# An antibody against an AP2-like integrase domain

How do you grip a surface where greasy and charged side chains sit side by side? On this AP2-like integrase N-terminal domain-containing protein, strands and helices present aromatic rings and leucines among glutamates, lysines and an arginine. A binder has to cover the nonpolar patches without stranding a charge away from water.

The target sequence: MINYGVSSKYSFGEWSHKVYGPFKTKEQAEKWLNTEECDFREREIMSKTAAIKLAGKKAVENAIEV

The starting antibody Fv: VH: QVQLQQSGTELVMPGASVKMSCKASGYTFTYYEMHWVKQRPGQGLEWIGSIYPWNGKTSHNEKFKGKATLTVDESSSTAYMQLSSLTSEDSAVYFCSRPSTLLEETDYWGQGTSVTVSS VL: DIVLTQSPAILSVSPGERVSFSCRASQNIDYYLHWYQQRTNESPRLIIKYANQSLSGIPSRFSGSGSGTDFTLSINSVESEDIADYYCQQKYSRPYTFGGGTKLELK

Predicted starting complex, target first:
């Protein structure tokens, strides 16, 4: 199962997204879910295809390792 | 298509417990939080809490800690809420809800489970 | 807890009129305010998310505005199908509280 985490913030009429992963284990996803991000109040685990649609191909290619 | 099907009406005695279900279909159950909402007759909505099926972590409105217990069964894509030590104040309709994701254009709600606590 | 105060409690209008629903937060919640419609004997449904984001399944006569502490839901020309209770909900911080609701009814 290949999943990405997306943290999102809505501010000034715009969305900002940070992409994490891909998660190789459920433990990596849980670790990310337990981190605090003050301004990024939305967190979603999703497929690669969904992450590209939401945050863009470049963001997914440069996803942050957990 | 996403559906949330809730269990049927409960008529229960004061002091008893009740466990209701919310069966999800049409999406990946473990990816999204399930929320629970209370509505007393003729009154507004009250957020009870939520559960994230991925890891079973819950969050409760403090008012409902000790009253409501939230669980999931991943294999059946079903969320549960158990209400304990029932009183007349617990008589209400209880909804499960899966909020809209950032890519979606709607949220999803179950049809509600009516609980009546009788003497 | 963040308190959401909805006013008025009841709006009585004629078809075709413009109406506005108020939701006021006890603290700054940025844009993390959602609006729901609940018709009699139905489940609630989301009609506006993040204060002002339109949804493709919701009639365009519905719009939202505001940020911070003061939020407004507007229907620019009320139709009979809009008779319902309307709730705001904040998802800025847990617990995700609702306002007390505003009932829309026809004269």
């Amino acid at each position: 199962m290949i999943n990405y985490g997306v943290s999102s913030k809505y501010s000034f009429g715009e969305w900002s997204h940070k992409v994490y992963g891909p998660f190789k284990t459920k433990e990596q996803a849980e670790k990310w879910l337990n981190t605090e991000e003050c301004d990024f109040r939305e967190r979603e685990i999703m497929s690669k295809t969904a992450a590209i649609k939401l945050a863009g191909k470049k963001a997914v290619e440069n996803a942050i390792e957990v | 298509q996403v559906q949330l099907q809730q269990s049927g009406t409960e008529l229960v005695m004061p002091g008893a417990s009740v466990k209701m279900s919310c069966k999800a279909s049409g999406y990946t159950f473990t990816y999204y939080e399930m929320h629970w909402v209370k509505q007393r007759p003729g009154q507004g909505l009250e957020w009870i809490g939520s559960i994230y099926p991925w890891n079973g972590k819950t969050s409760h409105n403090e008012k409902f800690k000790g009253k409501a217990t939230l669980t999931v069964d991943e294999s059946s894509s079903t969320a549960y809420m158990q209400l304990s030590s029932l009183t007349s104040e617990d008589s209400a309709v209880y909804f499960c809800s899966r909020p809209s994701t950032l890519l979606e254009e709607t949220d999803y709600w179950g049809q509600g489970t009516s609980v009546t606590v009788s003497s | 807890d963040i308190v959401l105060t909805q006013s008025p409690a009841i709006l009585s209008v004629s078809p075709g009129e413009r109406v506005s629903f108020s939701c006021r937060a006890s603290q700054n919640i940025d844009y993390y305010l959602h609006w729901y419609q609940q018709r009699t004997n139905e489940s609630p449904r989301l009609i506006i998310k993040y204060a002002n984001q339109s949804l493709s399944g919701i009639p365009s006569r519905f719009s939202g505005s505001g940020s911070g502490t003061d939020f407004t839901l507007s229907i620019n020309s009320v139709e009979s199908e809009d008779i319902a209770d309307y709730y705001c909900q904040q998802k800025y911080s847990r617990p995700y509280t609702f306002g007390g609701g505003t009932k829309l009814e026809l004269k």

HC and LC mark the antibody's heavy and light chains, and residues without either label belong to the target. Numbering runs sequentially along each chain. All the structures and effects we discuss come from a prediction model, and real binding may differ.

At the outset, the HC loops CDR-H1 and CDR-H2 lie against Ile45 and the helix carrying Glu30 and Leu33. CDR-H3 reaches Trp15, Glu44 and Leu54, while the LC covers Tyr10, Arg41 and Glu42. Each round is compared with the best design so far, which we call the reference.

## CDR-H2 and CDR-L2

Round one changes HC tyrosine 52 to leucine, and the predicted effect on binding is neutral. The tyrosine packs against Leu33 and Ile45, while leucine reaches only Leu33. A smaller nonpolar group seems sufficient here, but we keep the starting design.

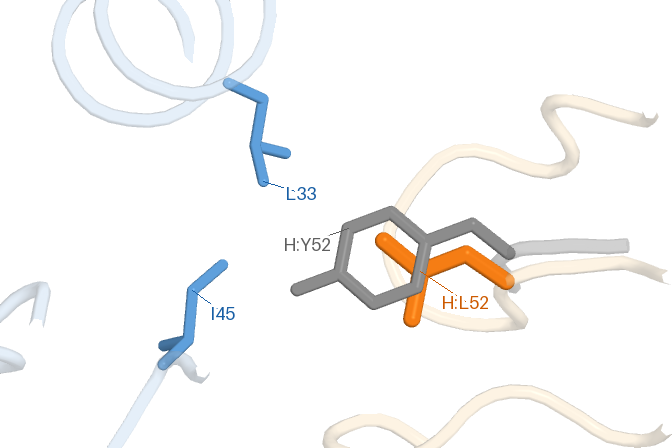
HC tyrosine 52 to leucine beside Leu33 and Ile45, with the old side chain gray, the new one orange and target residues blue. These views use one predicted model apiece and draw its polar contacts as dashes; a bond that most other predictions lack is treated as absent in the text.

Round two takes LC glutamine 53 to asparagine, and computed affinity holds at about the reference level. Glutamine rests on Tyr10, whereas the shorter amide only grazes Tyr10 and Trp15. That packing apparently matters little, and the reference stands.

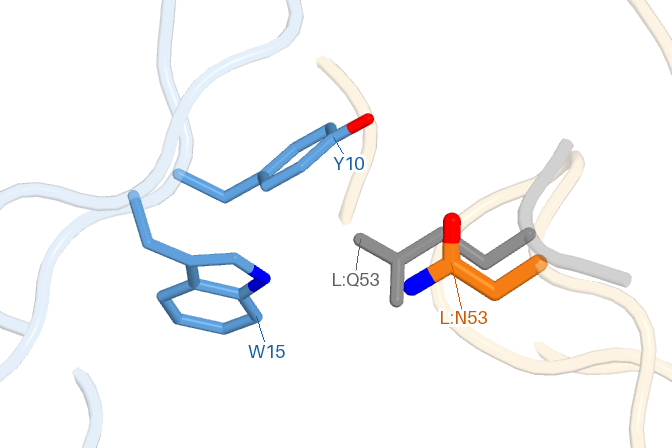
LC glutamine 53 to asparagine, with Tyr10 and Trp15.

In round three, there is reason to expect that LC glutamine 53 to leucine makes binding much weaker. Leucine might seem a natural partner for the Tyr10 ring, yet the model finds no reliable pose. Perhaps this spot suits an amide better than a branched hydrocarbon, but we have no contacts to check.

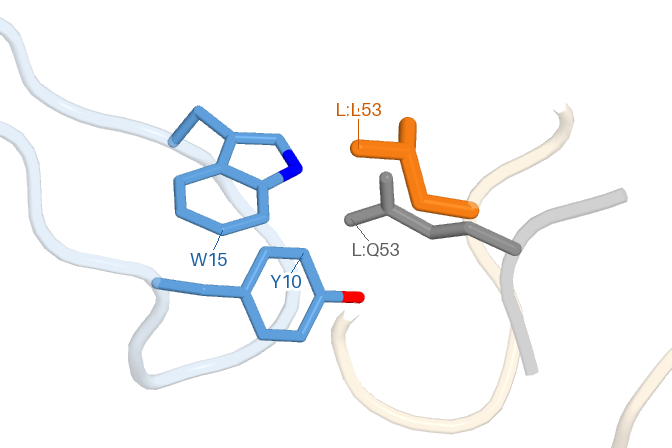
LC glutamine 53 to leucine, with Tyr10 and Trp15.

## The strands around Trp15

Round four turns HC leucine 102 to lysine, and predicted affinity falls far below the reference. Leucine lies against Trp15, Glu44 and Leu54, and its backbone hydrogen-bonds to Glu44. The lysine variant has no dependable pose. Plausibly, a charge is costly to bury between Trp15 and Leu54, even with a glutamate nearby.

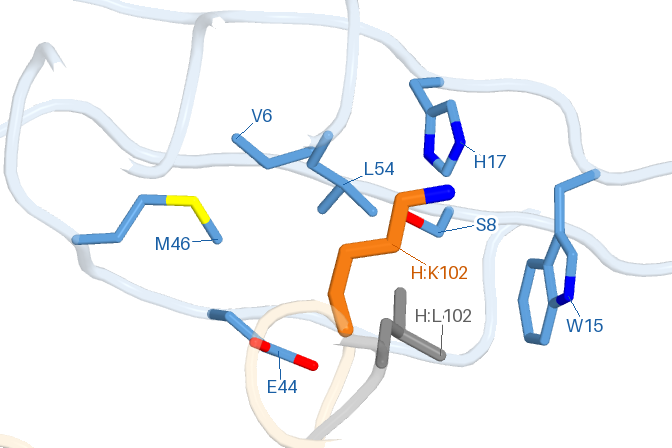
HC leucine 102 to lysine, laid onto the earlier pose, with Trp15, Glu44, Leu54 and their neighbors.

Round five, LC tyrosine 50 to arginine, probably leaves the antibody binding less tightly. Tyrosine packs on Tyr10, Trp15 and Glu42 and hydrogen-bonds to that glutamate. Arginine keeps the aromatic neighbors and forms a salt bridge with Glu42. We can infer that this ion pair does not make up for a neutral ring that both packs and donates a hydrogen bond.

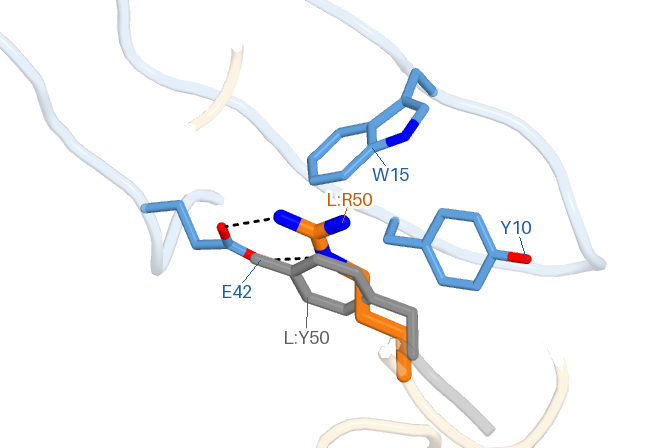
LC tyrosine 50 to arginine, with Tyr10, Trp15 and Glu42.

## The helix carrying Glu30

Round six pairs HC tryptophan 54 to aspartate with HC asparagine 55 to alanine, and together they are computed to be about neutral. Tryptophan's packing on Lys26, Ala29 and Ile45 disappears. Aspartate hydrogen-bonds to Asn34 but sits near the like charge of Glu30, while alanine gives up asparagine's contact with Glu30.

Meanwhile, HC Thr30 gains a hydrogen bond to Glu30, and HC Tyr31 shifts from Asn3 toward the helix. Gains and losses may cancel, though we cannot separate the edits. Neither is kept.

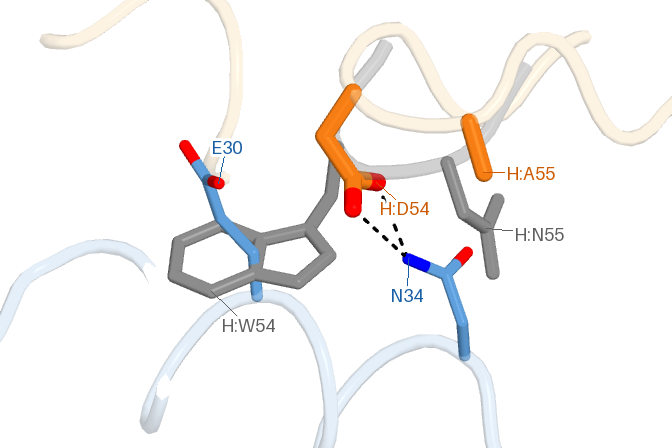
HC tryptophan 54 to aspartate and HC asparagine 55 to alanine near Glu30 and Asn34, with the old binder laid onto the new pose.

## Around Glu44

In round seven, HC leucine 103 to aspartate, predicted affinity is diminished against the reference. Leucine covers Ala50, Lys53 and Leu54 on a target helix. Aspartate retains only Ala50 and brings its negative charge close to Glu44. Lost packing and repulsion are both likely costs.

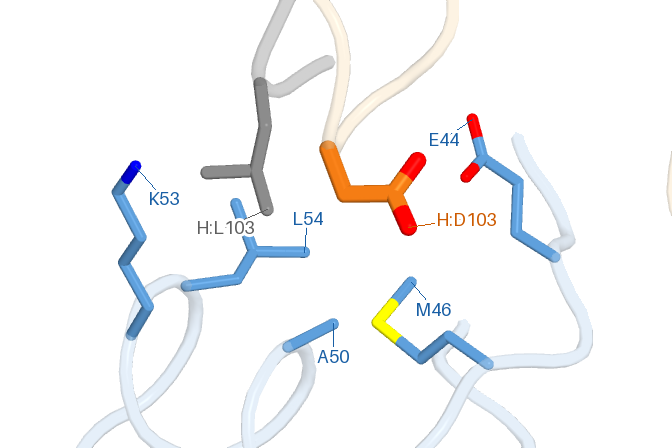
HC leucine 103 to aspartate, with Glu44, Ala50, Lys53 and Leu54.

Round eight combines HC leucine 102 to lysine with LC glutamine 53 to methionine, and we expect weaker binding. This time there is a pose. Lysine keeps leucine's contacts and adds salt bridges to Glu42 and Glu44, while methionine rests on Trp15 instead of Tyr10.

However, LC Tyr32 loses its hydrogen bond to the Tyr10 backbone, and LC Tyr92 loses one to Arg41. The drop is milder than with lysine alone, but the salt bridges still bring no net gain.

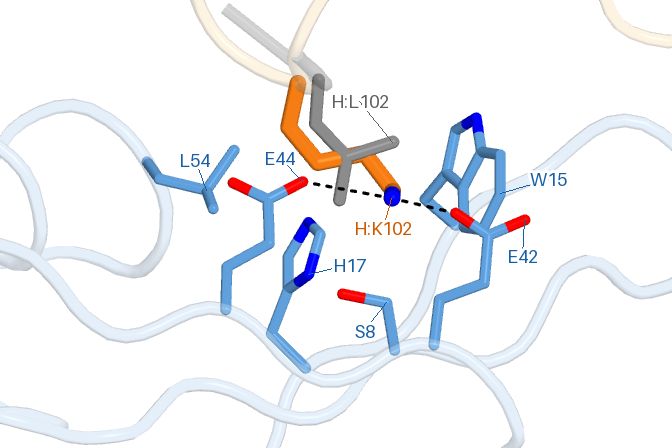
HC leucine 102 to lysine, with Trp15, Glu42, Glu44, Leu54 and their neighbors.

Round nine changes HC threonine 101 to proline, and modelled affinity stands above the reference. Both residues merely brush Glu44, and the new hydrogen bond is elsewhere, between HC Asn55 and Glu30. Local contacts do not explain the gain. Proline restricts the backbone, so it may steady the loop presenting HC Leu102 and HC Leu103. This design becomes the reference.

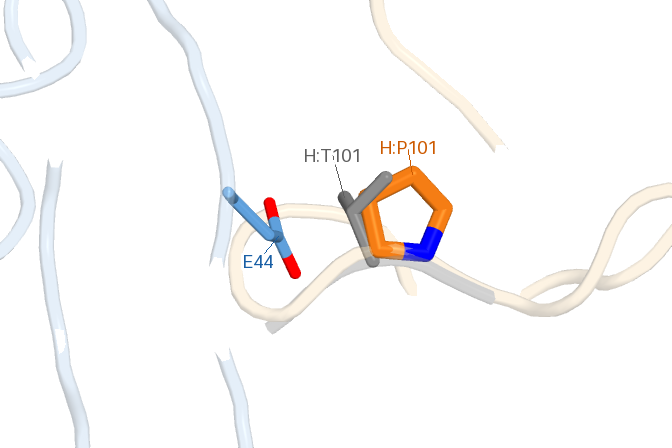
HC threonine 101 to proline, beside Glu44.

Round ten, HC tyrosine 32 to aspartate, probably loosens binding. The tyrosine only skims Glu44, and aspartate makes no lasting target contact. Next door, HC Tyr31 comes away from Met46. The ring may have been supporting its loop, or another acid near Glu44 may be unwelcome.

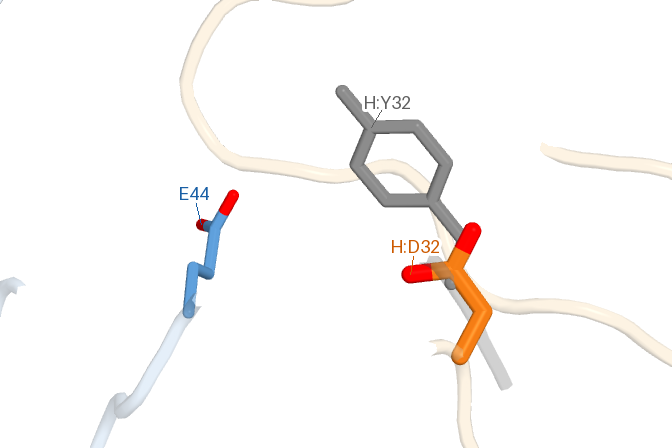
HC tyrosine 32 to aspartate, with Glu44.

## CDR-L2 and Glu42

In round eleven, LC tyrosine 50 to isoleucine is predicted to be strongly detrimental. Isoleucine still packs on Tyr10 and Trp15, but both the packing and the hydrogen bond with Glu42 vanish. HC Asn55 also loses its bond to Glu30. Nonpolar contact alone appears insufficient here.

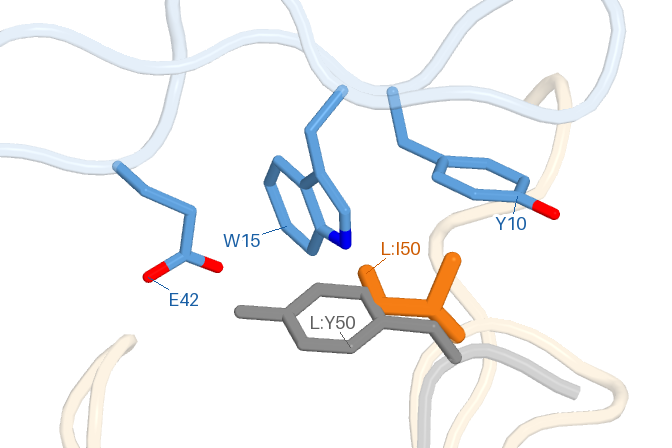
LC tyrosine 50 to isoleucine, with Tyr10, Trp15 and Glu42.

Round twelve takes LC tyrosine 50 to lysine, and computed affinity is greatly diminished. Lysine could in principle pair with Glu42, but no trustworthy pose emerges. With arginine and isoleucine, this suggests that the site wants tyrosine's combination of a flat ring and a hydroxyl.

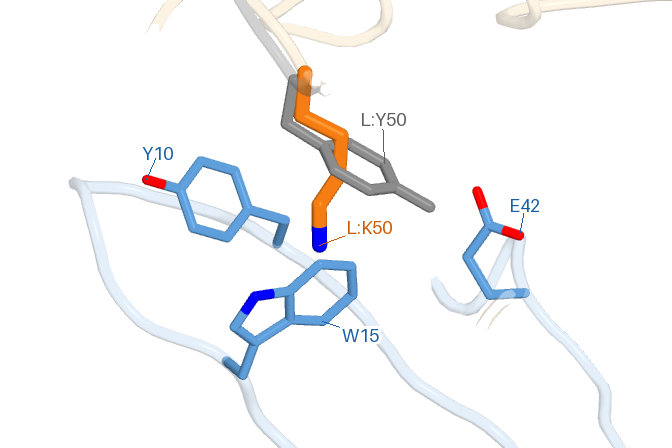
LC tyrosine 50 to lysine, laid onto the earlier pose, with Tyr10, Trp15 and Glu42.

## Around Leu33 and Ile45

In round thirteen, we have reason to expect that HC tyrosine 52 to arginine makes binding far weaker. In the current reference, tyrosine packs on Leu33. With arginine, the antibody adopts a different pose, and the new side chain just grazes Arg41. Since leucine was tolerated, this position likely needs a nonpolar surface against Leu33.

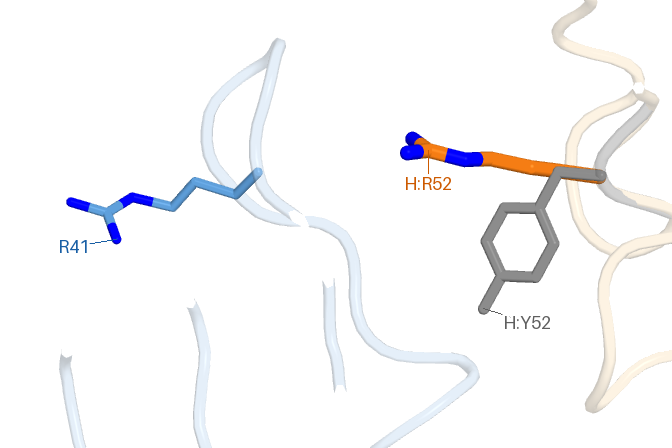
HC tyrosine 52 to arginine near Arg41, with the old binder laid onto the new pose.

Round fourteen joins HC tyrosine 31 to isoleucine with HC tyrosine 52 to leucine, and predicted affinity rises above the reference. HC Tyr31 hydrogen-bonds to Asn3 and packs on Asn3, Ile45 and Met46. Isoleucine trades this for compact nonpolar packing on Ile2 and Ile45, while leucine preserves the Leu33 contact.

The leucine alone was neutral in round one, which points toward the isoleucine. But that was before the proline, so the credit remains uncertain. Both edits enter the reference.

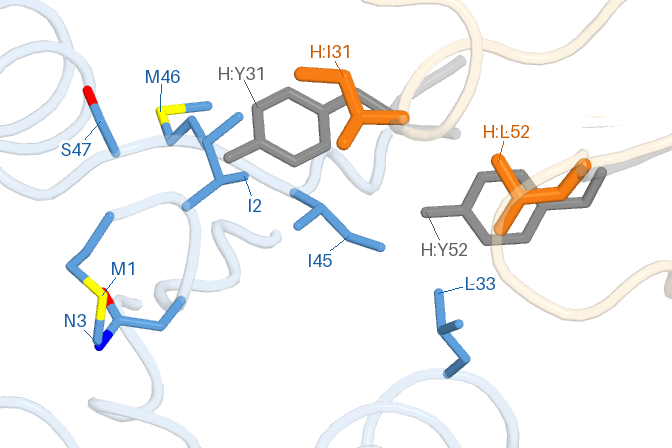
HC tyrosine 31 to isoleucine and HC tyrosine 52 to leucine, with Ile2, Asn3, Leu33, Ile45 and nearby residues.

Round fifteen, HC asparagine 55 to valine, probably leaves the antibody binding more tightly. Asparagine packs on Glu30, and valine reaches both Glu30 and Leu33. Its neighbor HC Trp54 also gains contact with Asn3, Phe23 and Thr25. The benefit may come from covering Leu33 and from seating that ring more fully. We keep the valine.

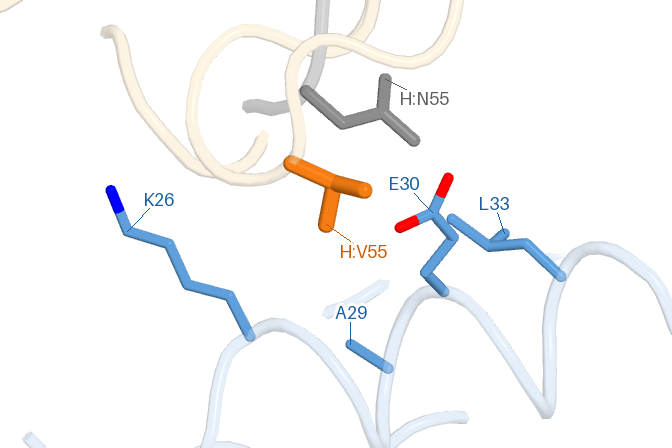
HC asparagine 55 to valine, with Lys26, Ala29, Glu30 and Leu33.

## The whole interface

The best design overall carries HC Ile31, HC Leu52, HC Val55 and HC Pro101, with the LC unchanged. It is predicted to bind far better than the start, and the model is confident in its interface.

Its sequence: VH: QVQLQQSGTELVMPGASVKMSCKASGYTFTIYEMHWVKQRPGQGLEWIGSILPWVGKTSHNEKFKGKATLTVDESSSTAYMQLSSLTSEDSAVYFCSRPSPLLEETDYWGQGTSVTVSS VL: DIVLTQSPAILSVSPGERVSFSCRASQNIDYYLHWYQQRTNESPRLIIKYANQSLSGIPSRFSGSGSGTDFTLSINSVESEDIADYYCQQKYSRPYTFGGGTKLELK

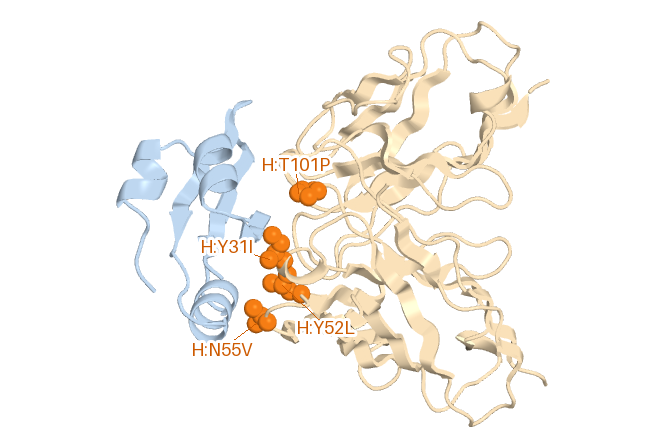
The complete complex, with the target pale blue, the antibody pale orange and side chains that differ from the start as orange spheres.

So what does this target want? Around Leu33 and Ile45, the predictions favor compact nonpolar side chains at HC positions 31, 52 and 55. HC Trp54 packs broadly beside them, though round six shows an alternative arrangement. In CDR-H3, they favor proline at 101, followed by leucines at 102 and 103 against Trp15 and the helix bearing Leu54.

On the LC, they favor tyrosine at 50 for Trp15 and Glu42, and an amide at 53. Other polar contacts persist, although their residues were never edited: LC Tyr32 with the Tyr10 backbone, LC Tyr92 with Arg41, HC Lys57 with Asn34, and HC Glu74 with Lys26.

The predictions disfavor acids near Glu44, leucine at LC position 53, and positive charges at HC 52, HC 102 or LC 50. The glutamates invite salt bridges, but in these models, no design that trades a packing residue for such a bridge comes out ahead.